# Mutating a nanobody against a ribosome-associated protein

The target is an HPF/RaiA family ribosome-associated protein from an unclassified Flavobacterium.

Target sequence, possibly a single domain: MEIITQFVRTNKNNTAQKLVTEKLELITKHFDWVIRANVIFKEDKVTYGKGKICEIILSCPGVLLFASADNESFEVAIAESIRDLEIQLHKRKSELQTF

Starting nanobody, numbered sequentially along the chain: QVQLQESGGGLVQAGGSLRLSCTASGRTFSKLSMGWFRQAPGKDREFVAAIDYGRGTTDNAGSVKGRFTISRDNAKNTVYLQMNSLKPEDTAVYYCAARFGSQEREEELYQYWGQGTQVTVSS

Structure prediction before any mutation:
């Protein structure tokens, strides 16, 4: 699976990039039909106490899956987005197995 | 997969109005923020307006503030650009764009693009 990461209005964060890559590689181990992940890390100044945003798009056959989270750190935003995507991946897998 | 199709472009006199439409295919329109960009001959493509998914918060470029209004109709999978008080400087190809997530001014953050529609404003 190809993983493309961008940082927008925030400094490059190697820890966040490594963490999201590890989590995505782990979940693709069980969903080998996922082709690509596009990850955007953003920082938004208008959100008090938060503003670390992780957006993830998974390219799958016939559908795109999307999750986004806004939290105090990229690490928490990653965890929330990954959890959301895991739920969507399980749902999509069930759909692909239905006649 | 999202496909975007613009309509409503054409020739109009300075001071006139046009309404551009952009219709999105697919099932995800309510999750997409929509934007309008434009490219005049010999210039870089520039941001015009965007509307967020969800609550529909809007953002307009300074050059069109007060003259252009972006809106959306989720039931019709359509975004609109109402262009009033048109000037010759508004002559450009207008592009509809879509992205997952909140609205952005940066064209590189938009995942889907229409073919463009020509707007020509004569003096």
């Amino acid at each position: 699976m190809e993983i493309i990461t961008q940082f927008v209005r925030t400094n490059k964060n190697n820890t966040a990039q490594k963490l999201v890559t590890e989590k995505l590689e782990l979940i693709t181990k069980h969903f080998d039909w996922v082709i690509r992940a596009n990850v955007i890390f953003k920082e938004d100044k208008v959100t008090y106490g938060k503003g670390k945003i992780c957006e993830i798009i998974l390219s799958c056959p016939g559908v795109l899956l999307f999750a986004s989270a806004d939290n105090e750190s990229f690490e928490v935003a990653i965890a929330e987005s990954i959890r959301d995507l895991e739920i969507q991946l399980h749902k999509r897998k069930s759909e692909l197995q239905t006649f | 997969q999202v496909q975007l199709q613009e309509s409503g472009g054409g020739l109009v006199q300075a001071g006139g109005s046009l309404r551009l439409s952009c219709t999105a295919s697919g099932r995800t329109f309510s999750k997409l923020s929509m934007g309008w960009f434009r490219q005049a001959p010999g210039k870089d493509r520039e941001f015009v307006a965007a509307i967020d998914y969800g609550r529909g918060t809007t953002d307009n470029a300074g050059s069109v503030k007060g003259r252009f209004t972006i809106s959306r109709d989720n039931a019709k999978n359509t975004v609109y650009l109402q262009m009033n008080s048109l000037k010759p400087e508004d002559t450009a190809v207008y592009y509809c764009a879509a992205r997952f997530g909140s609205q952005e001014r940066e064209e590189e953050l938009y995942q889907y693009w229409g073919q463009g529609t020509q707007v020509t404003v004569s003096s």

All structures and effects described here come from comparing computer predictions of the interface, and none is measured.

## CDR3 and the target's charged residues

What happens when the nanobody's CDR3 loop takes R99Y, F100V and G101A together? The result is a far poorer predicted binder. In the starting design, R99 forms a salt bridge with target E55, F100 rests against target I57, L64 and F66, and G101 grazes F66. The variant cannot be placed reliably on the target. Lost charge and reduced hydrophobic bulk are both plausible causes, but this step cannot separate them.

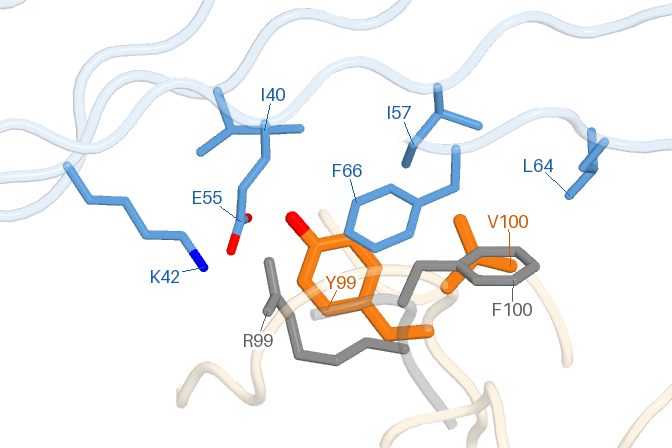
Binder mutations F100V and R99Y near target K42, E55, I57, L64 and F66, with old side chains in gray, new ones in orange and target residues in blue. The close-ups each come from a single predicted structure, whose polar contacts are dashed; the discussion ignores those that don't recur across predictions.

How does R99W fare alone? It is strongly disfavored by the calculation, and no dependable bound arrangement emerges. Arginine here lies close to the target's positive K42, so a neutral residue might relieve some repulsion. However, tryptophan cannot form the salt bridge with E55, and that loss, or the bulk of its rings, probably outweighs any relief.

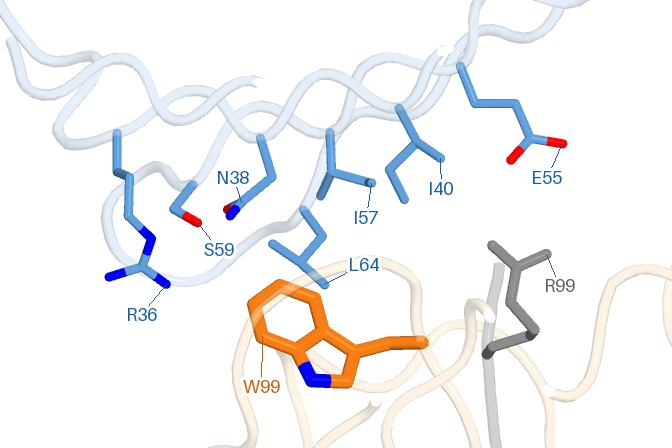
Binder mutation R99W, with target residues including I40, E55 and I57.

What about R99M with S102K and Q111L? The combination is expected to hurt badly, and leaves the binder's position uncertain. Methionine is long and flexible like arginine but offers target E55 no charge. Binder S102 has no consistent partner to lose, while Q111 lies against target I57. The missing arginine is a likely cause, though either of the other mutations could contribute.

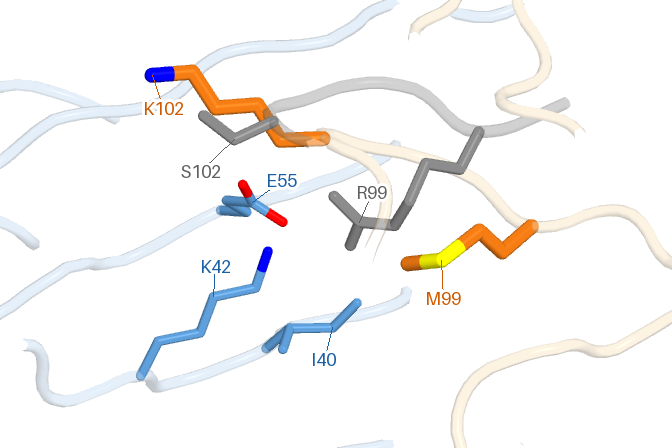
Binder mutations R99M and S102K, with target I40, K42 and E55.

Does E104Y change the prediction? It gives a much poorer predicted binder, with no trustworthy model of the complex. Binder E104 forms salt bridges with R9, in a target loop, and K42, on a target strand. Tyrosine can make hydrogen bonds but is normally uncharged, which suggests that this positive patch needs an acidic partner.

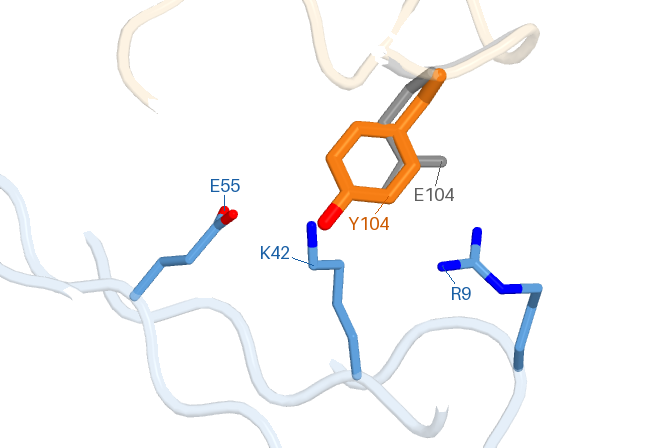
Binder mutation E104Y laid onto the earlier design's pose, beside target R9, K42 and E55.

## CDR3 along the target's strands

What does E108S do? It is favored by the calculation and becomes the working design. Binder E108 has no lasting contact with the target, whereas serine hydrogen-bonds to target Q6. A short hydroxyl side chain seems to fit where the longer acid finds no partner.

Other contacts shift too, and may share in the gain. Binder Q1 settles against target V63 and hydrogen-bonds to the backbone of L64. Binder Q111 also reaches L64, while F100 loses its contact with I57.

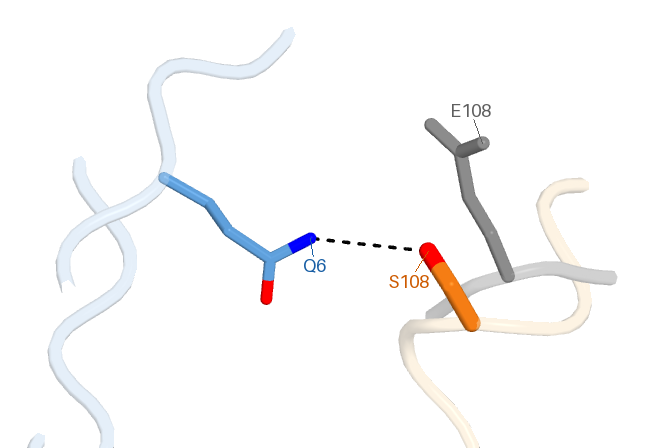
Binder mutation E108S, with target Q6.

With S108 in place, how do S102G, E104G and Y112N fare? Together they are heavily disfavored, and the model finds no convincing placement. In the working design, S102 brushes target K42 and E55, E104 pairs with R9 and K42, and Y112 leans on L64. The mutations remove the acid and an aromatic ring, and the glycines may loosen the loop. None can be singled out.

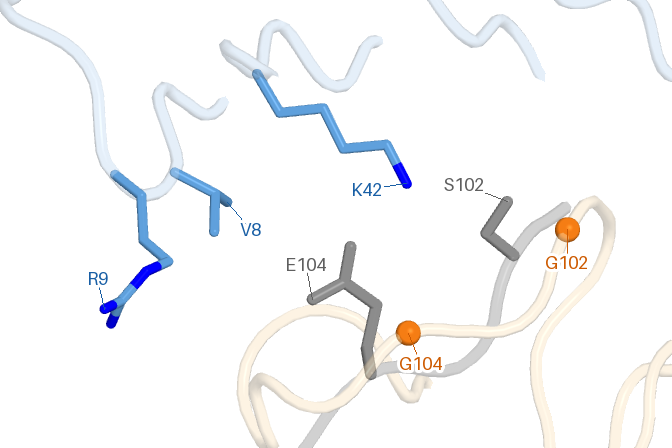
Binder mutations E104G and S102G, with target V8, R9 and K42.

What is the effect of Q111I? It is expected to hurt, so the working design keeps Q111. Glutamine sits snugly against target I57 and L64, but isoleucine only skims them, and binder Q1 loses its hydrogen bond to the L64 backbone. Although isoleucine is more hydrophobic, its shorter, branched shape may reach this surface less well in the current loop.

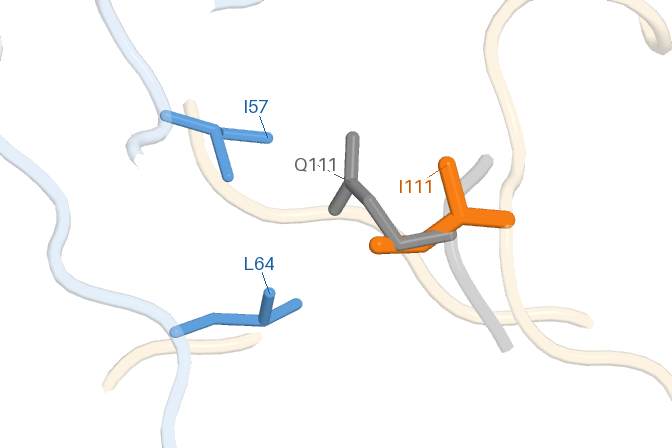
Binder mutation Q111I, with target I57 and L64.

How does the calculation treat F100P? This is a better predicted binder, and it becomes the working design. Phenylalanine at this stage rests on target F66, while proline contacts I57 as well as F66. Proline supplies a compact nonpolar ring and restricts the backbone, which may hold CDR3 in a suitable shape. Binder Q1 also trades its contacts with target V63 and L64 for a hydrogen bond between its own backbone and that of G62.

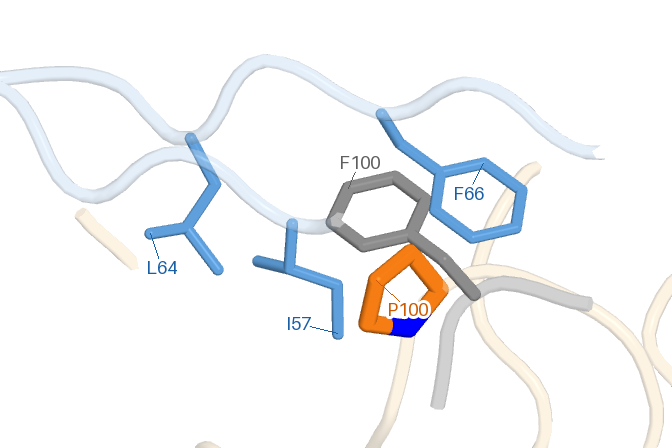
Binder mutation F100P, with target I57, L64 and F66.

## The charged and hydrophobic patches together

What does R99W do now that S108 and P100 are present? It again yields a far poorer predicted binder that cannot be positioned with confidence. R99 still pairs with target E55 in the working design, and the changes around it do not appear to make that salt bridge dispensable.

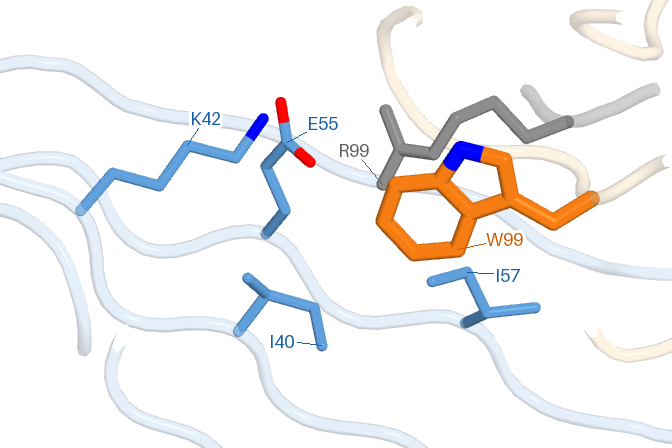
Binder mutation R99W, with target I40, K42, E55 and I57.

How do R99K, P100L and E104V perform together? They are strongly disfavored, with no reliable complex predicted. Lysine keeps a positive charge for target E55, but leucine gives up proline's backbone restraint beside I57 and F66. Valine cannot replace the salt bridges from E104 to R9 and K42. Since losing the acid could be enough to explain the result, this step does not show whether lysine can stand in for arginine.

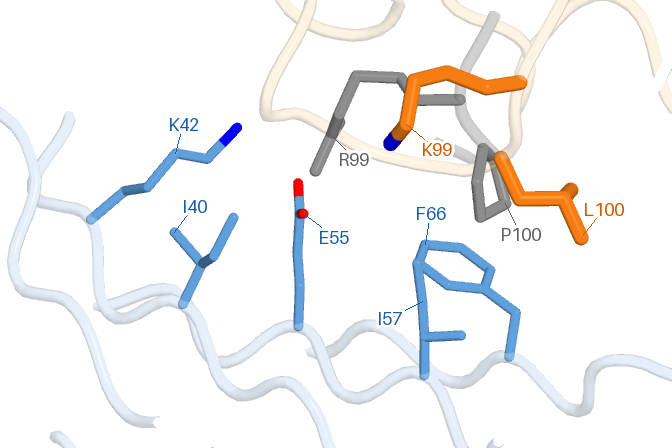
Binder mutations P100L and R99K, with target I40, K42, E55, I57 and F66.

What follows from P100V, L109W and Q111V? The set is expected to hurt greatly, and the binding arrangement becomes uncertain. All three positions face nonpolar target residues: P100 meets I57 and F66, L109 meets V8 and I40, and Q111 meets I57 and L64. The replacements are hydrophobic and leave the charged residues intact, so shape probably matters here. Tryptophan may crowd the space that leucine fills, or the valines may fit poorly.

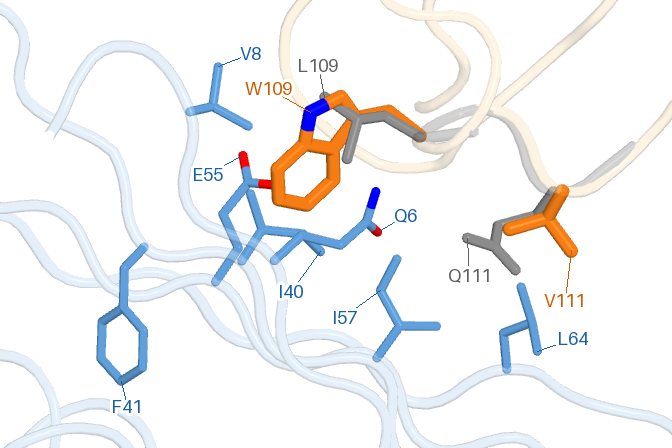
Binder mutations L109W and Q111V laid onto the earlier design's pose, with target residues including V8, I40, I57 and L64.

And R99M with P100R and S108L? This variant is a much poorer predicted binder, lacking any clear placement. It removes the charge that pairs with target E55 and the hydroxyl that bonds to Q6. Arginine reappears one position along, but in place of a residue facing the nonpolar I57 and F66. Any of these changes could be responsible.

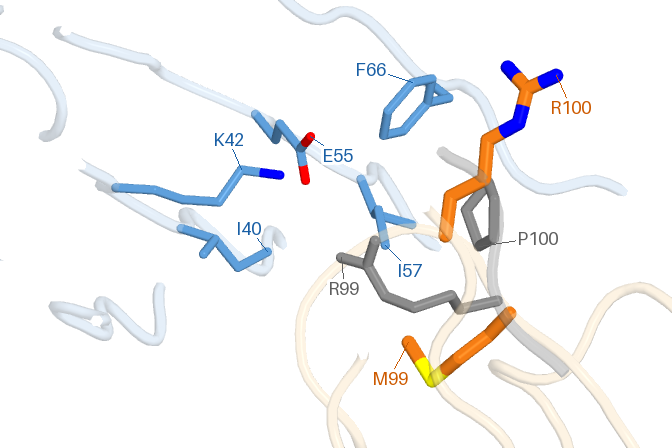
Binder mutations P100R and R99M, with target I40, K42, E55, I57 and F66.

What comes of Q103F, E104D and Q111I? The calculation favors the combination, and all three enter the working design. Aspartate keeps the salt bridges to target R9 and K42, though it loses glutamate's close packing against K42. Binder E106 now rests against target V8, and Q1 no longer bonds to G62. Position 103 has no consistent target contact as either residue, and I111 only grazes I57 and L64. This step alone cannot assign the credit.

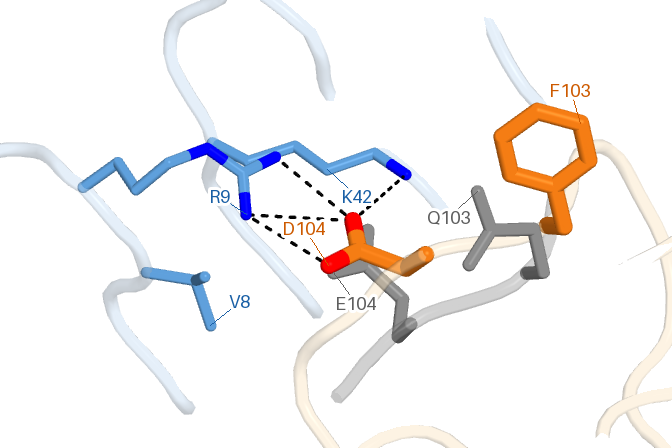
Binder mutations E104D and Q103F, with target V8, R9 and K42.

What if D104E restores the original acid? It is expected to hurt, and D104 stays. Either acid forms salt bridges with target R9 and K42, so the difference probably lies in length. With glutamate, binder I111 sits more closely on target I57, but E106 loses its contact with V8. The reversal supports a real contribution from aspartate, perhaps because its shorter reach draws this part of the loop toward the target.

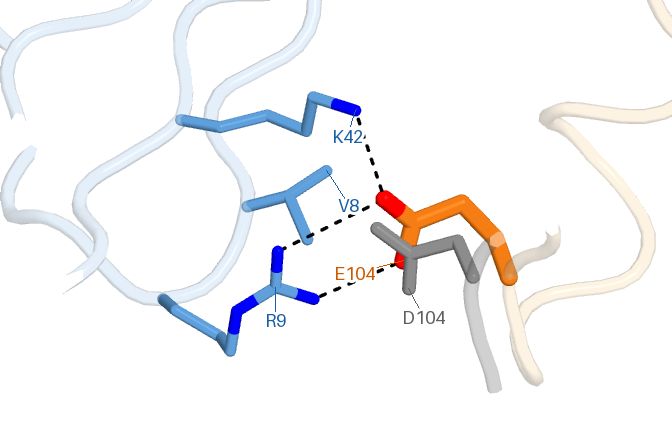
Binder mutation D104E, with target V8, R9 and K42.

How does the design respond to R99N, P100V and G101N? It becomes a far poorer predicted binder, and the model cannot settle on a complex. Asparagine at 99 is too short and too neutral to reproduce the salt bridge with target E55. Replacing proline and glycine may also reshape the backbone beside I57 and F66, but the effects cannot be told apart.

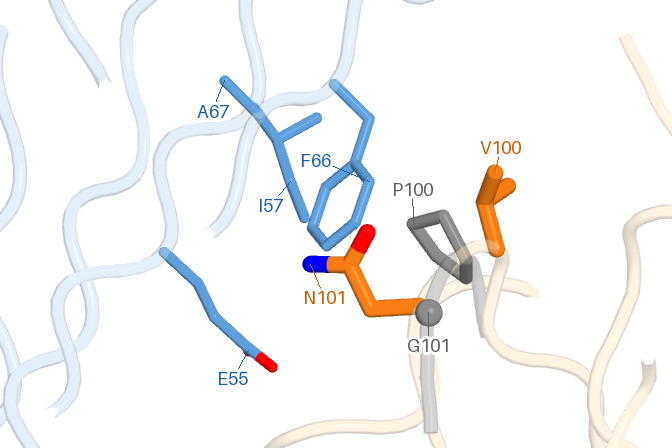
Binder mutations G101N and P100V laid onto the earlier design's pose, with target E55, I57, F66 and A67.

What does R99Q do on its own? It is sharply disfavored, again without a credible bound arrangement. Glutamine is polar, flexible and much less bulky than tryptophan, so crowding is unlikely to explain both single mutations. The simpler inference is that target E55 needs a positive partner with enough reach.

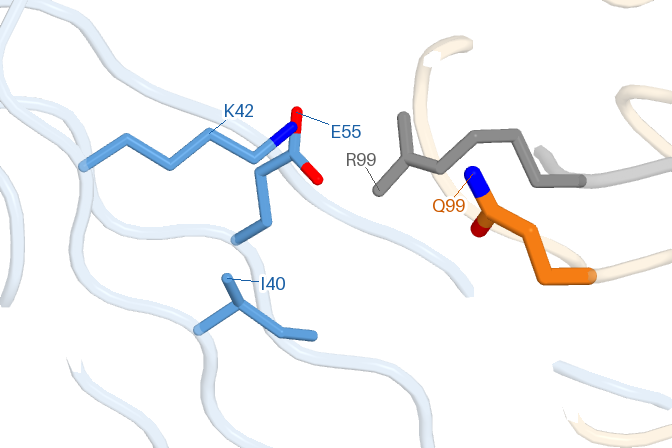
Binder mutation R99Q, with target I40, K42 and E55.

What is predicted for P100I, D104W and I111Y? They are expected to do considerable harm, leaving the binder without a dependable position. Tryptophan removes the charge facing target R9 and K42, echoing E104Y. Isoleucine also replaces the proline on I57 and F66, and tyrosine adds bulk near I57 and L64, so the acid may not be the whole explanation.

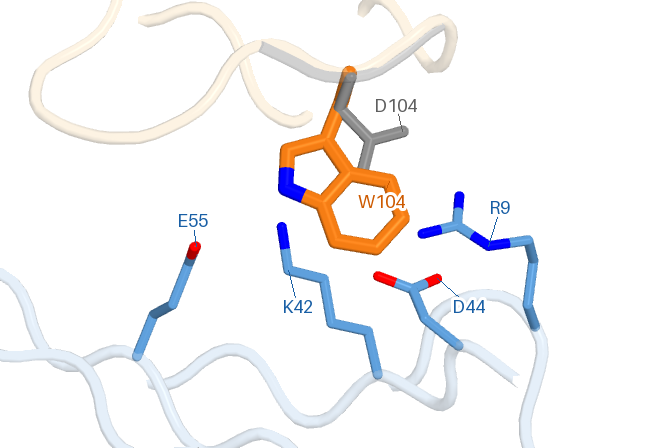
Binder mutation D104W laid onto the earlier design's pose, with target R9, K42, D44 and E55.

## Beside target I57 and Q6

How does the reversal I111Q fare? It makes a poorer predicted binder, so I111 remains. Glutamine lies more closely against target I57 than isoleucine does, so the contacts do not explain the result. Glutamine is preferred in the earlier loop and isoleucine in this one, which suggests that the choice depends on the binder's other mutations.

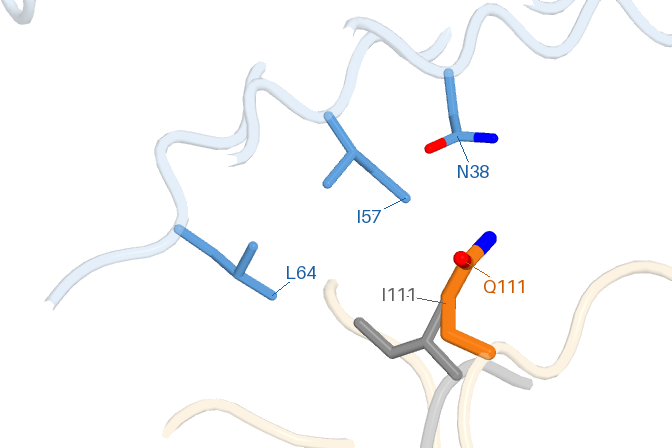
Binder mutation I111Q, with target N38, I57 and L64.

Does S108T make a difference? The calculation is essentially indifferent, and the working design keeps serine. Threonine retains a hydroxyl but only brushes target Q6, where serine makes a hydrogen bond. That bond may therefore be a modest part of the gain from E108S, with removal of the long, charged glutamate also contributing.

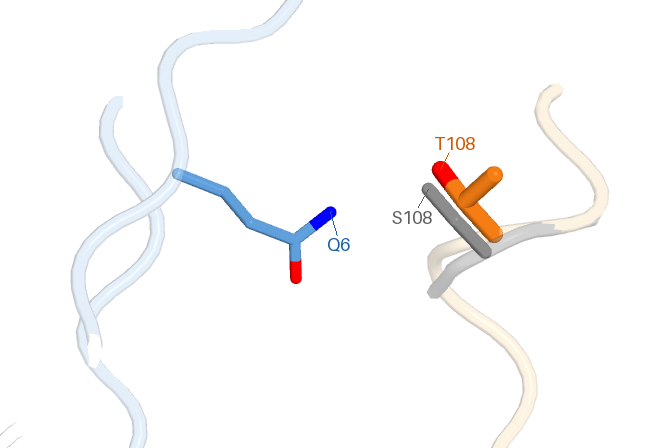
Binder mutation S108T, with target Q6.

## What the target wants from a binder

The best design carries F100P, Q103F, E104D, E108S and Q111I. It is a far better predicted binder than the starting nanobody, although its modelled interface is only moderately confident.

Its sequence: QVQLQESGGGLVQAGGSLRLSCTASGRTFSKLSMGWFRQAPGKDREFVAAIDYGRGTTDNAGSVKGRFTISRDNAKNTVYLQMNSLKPEDTAVYYCAARPGSFDREESLYIYWGQGTQVTVSS

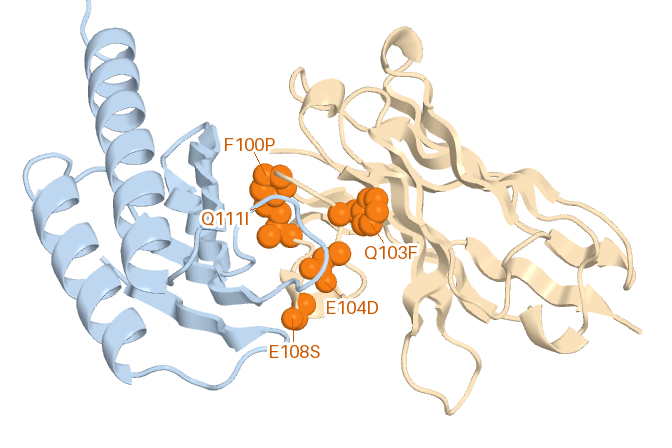
The whole final complex, with the target in pale blue, the binder in pale orange and side chains that differ from the start as orange spheres.

The predictions favor a CDR3 that matches the target's charges: arginine at 99 for target E55, and an acid at 104 for target R9 and K42. Aspartate is preferred to glutamate in the best design, where binder E106 also rests against target V8.

On the nonpolar surface, they favor proline at 100 against target I57 and F66. Binder L109 covers target V8 and I40, and Y112 covers L64, though neither is tested alone. Position 108, beside target Q6, suits a small polar residue, with serine and threonine about equal. Isoleucine at 111 is favored only in the later loop, and the role of F103 remains unresolved.

The predictions argue most strongly against neutral residues at 99 or 104. They also caution against swapping several hydrophobic contacts at once, even when the replacements are just as nonpolar.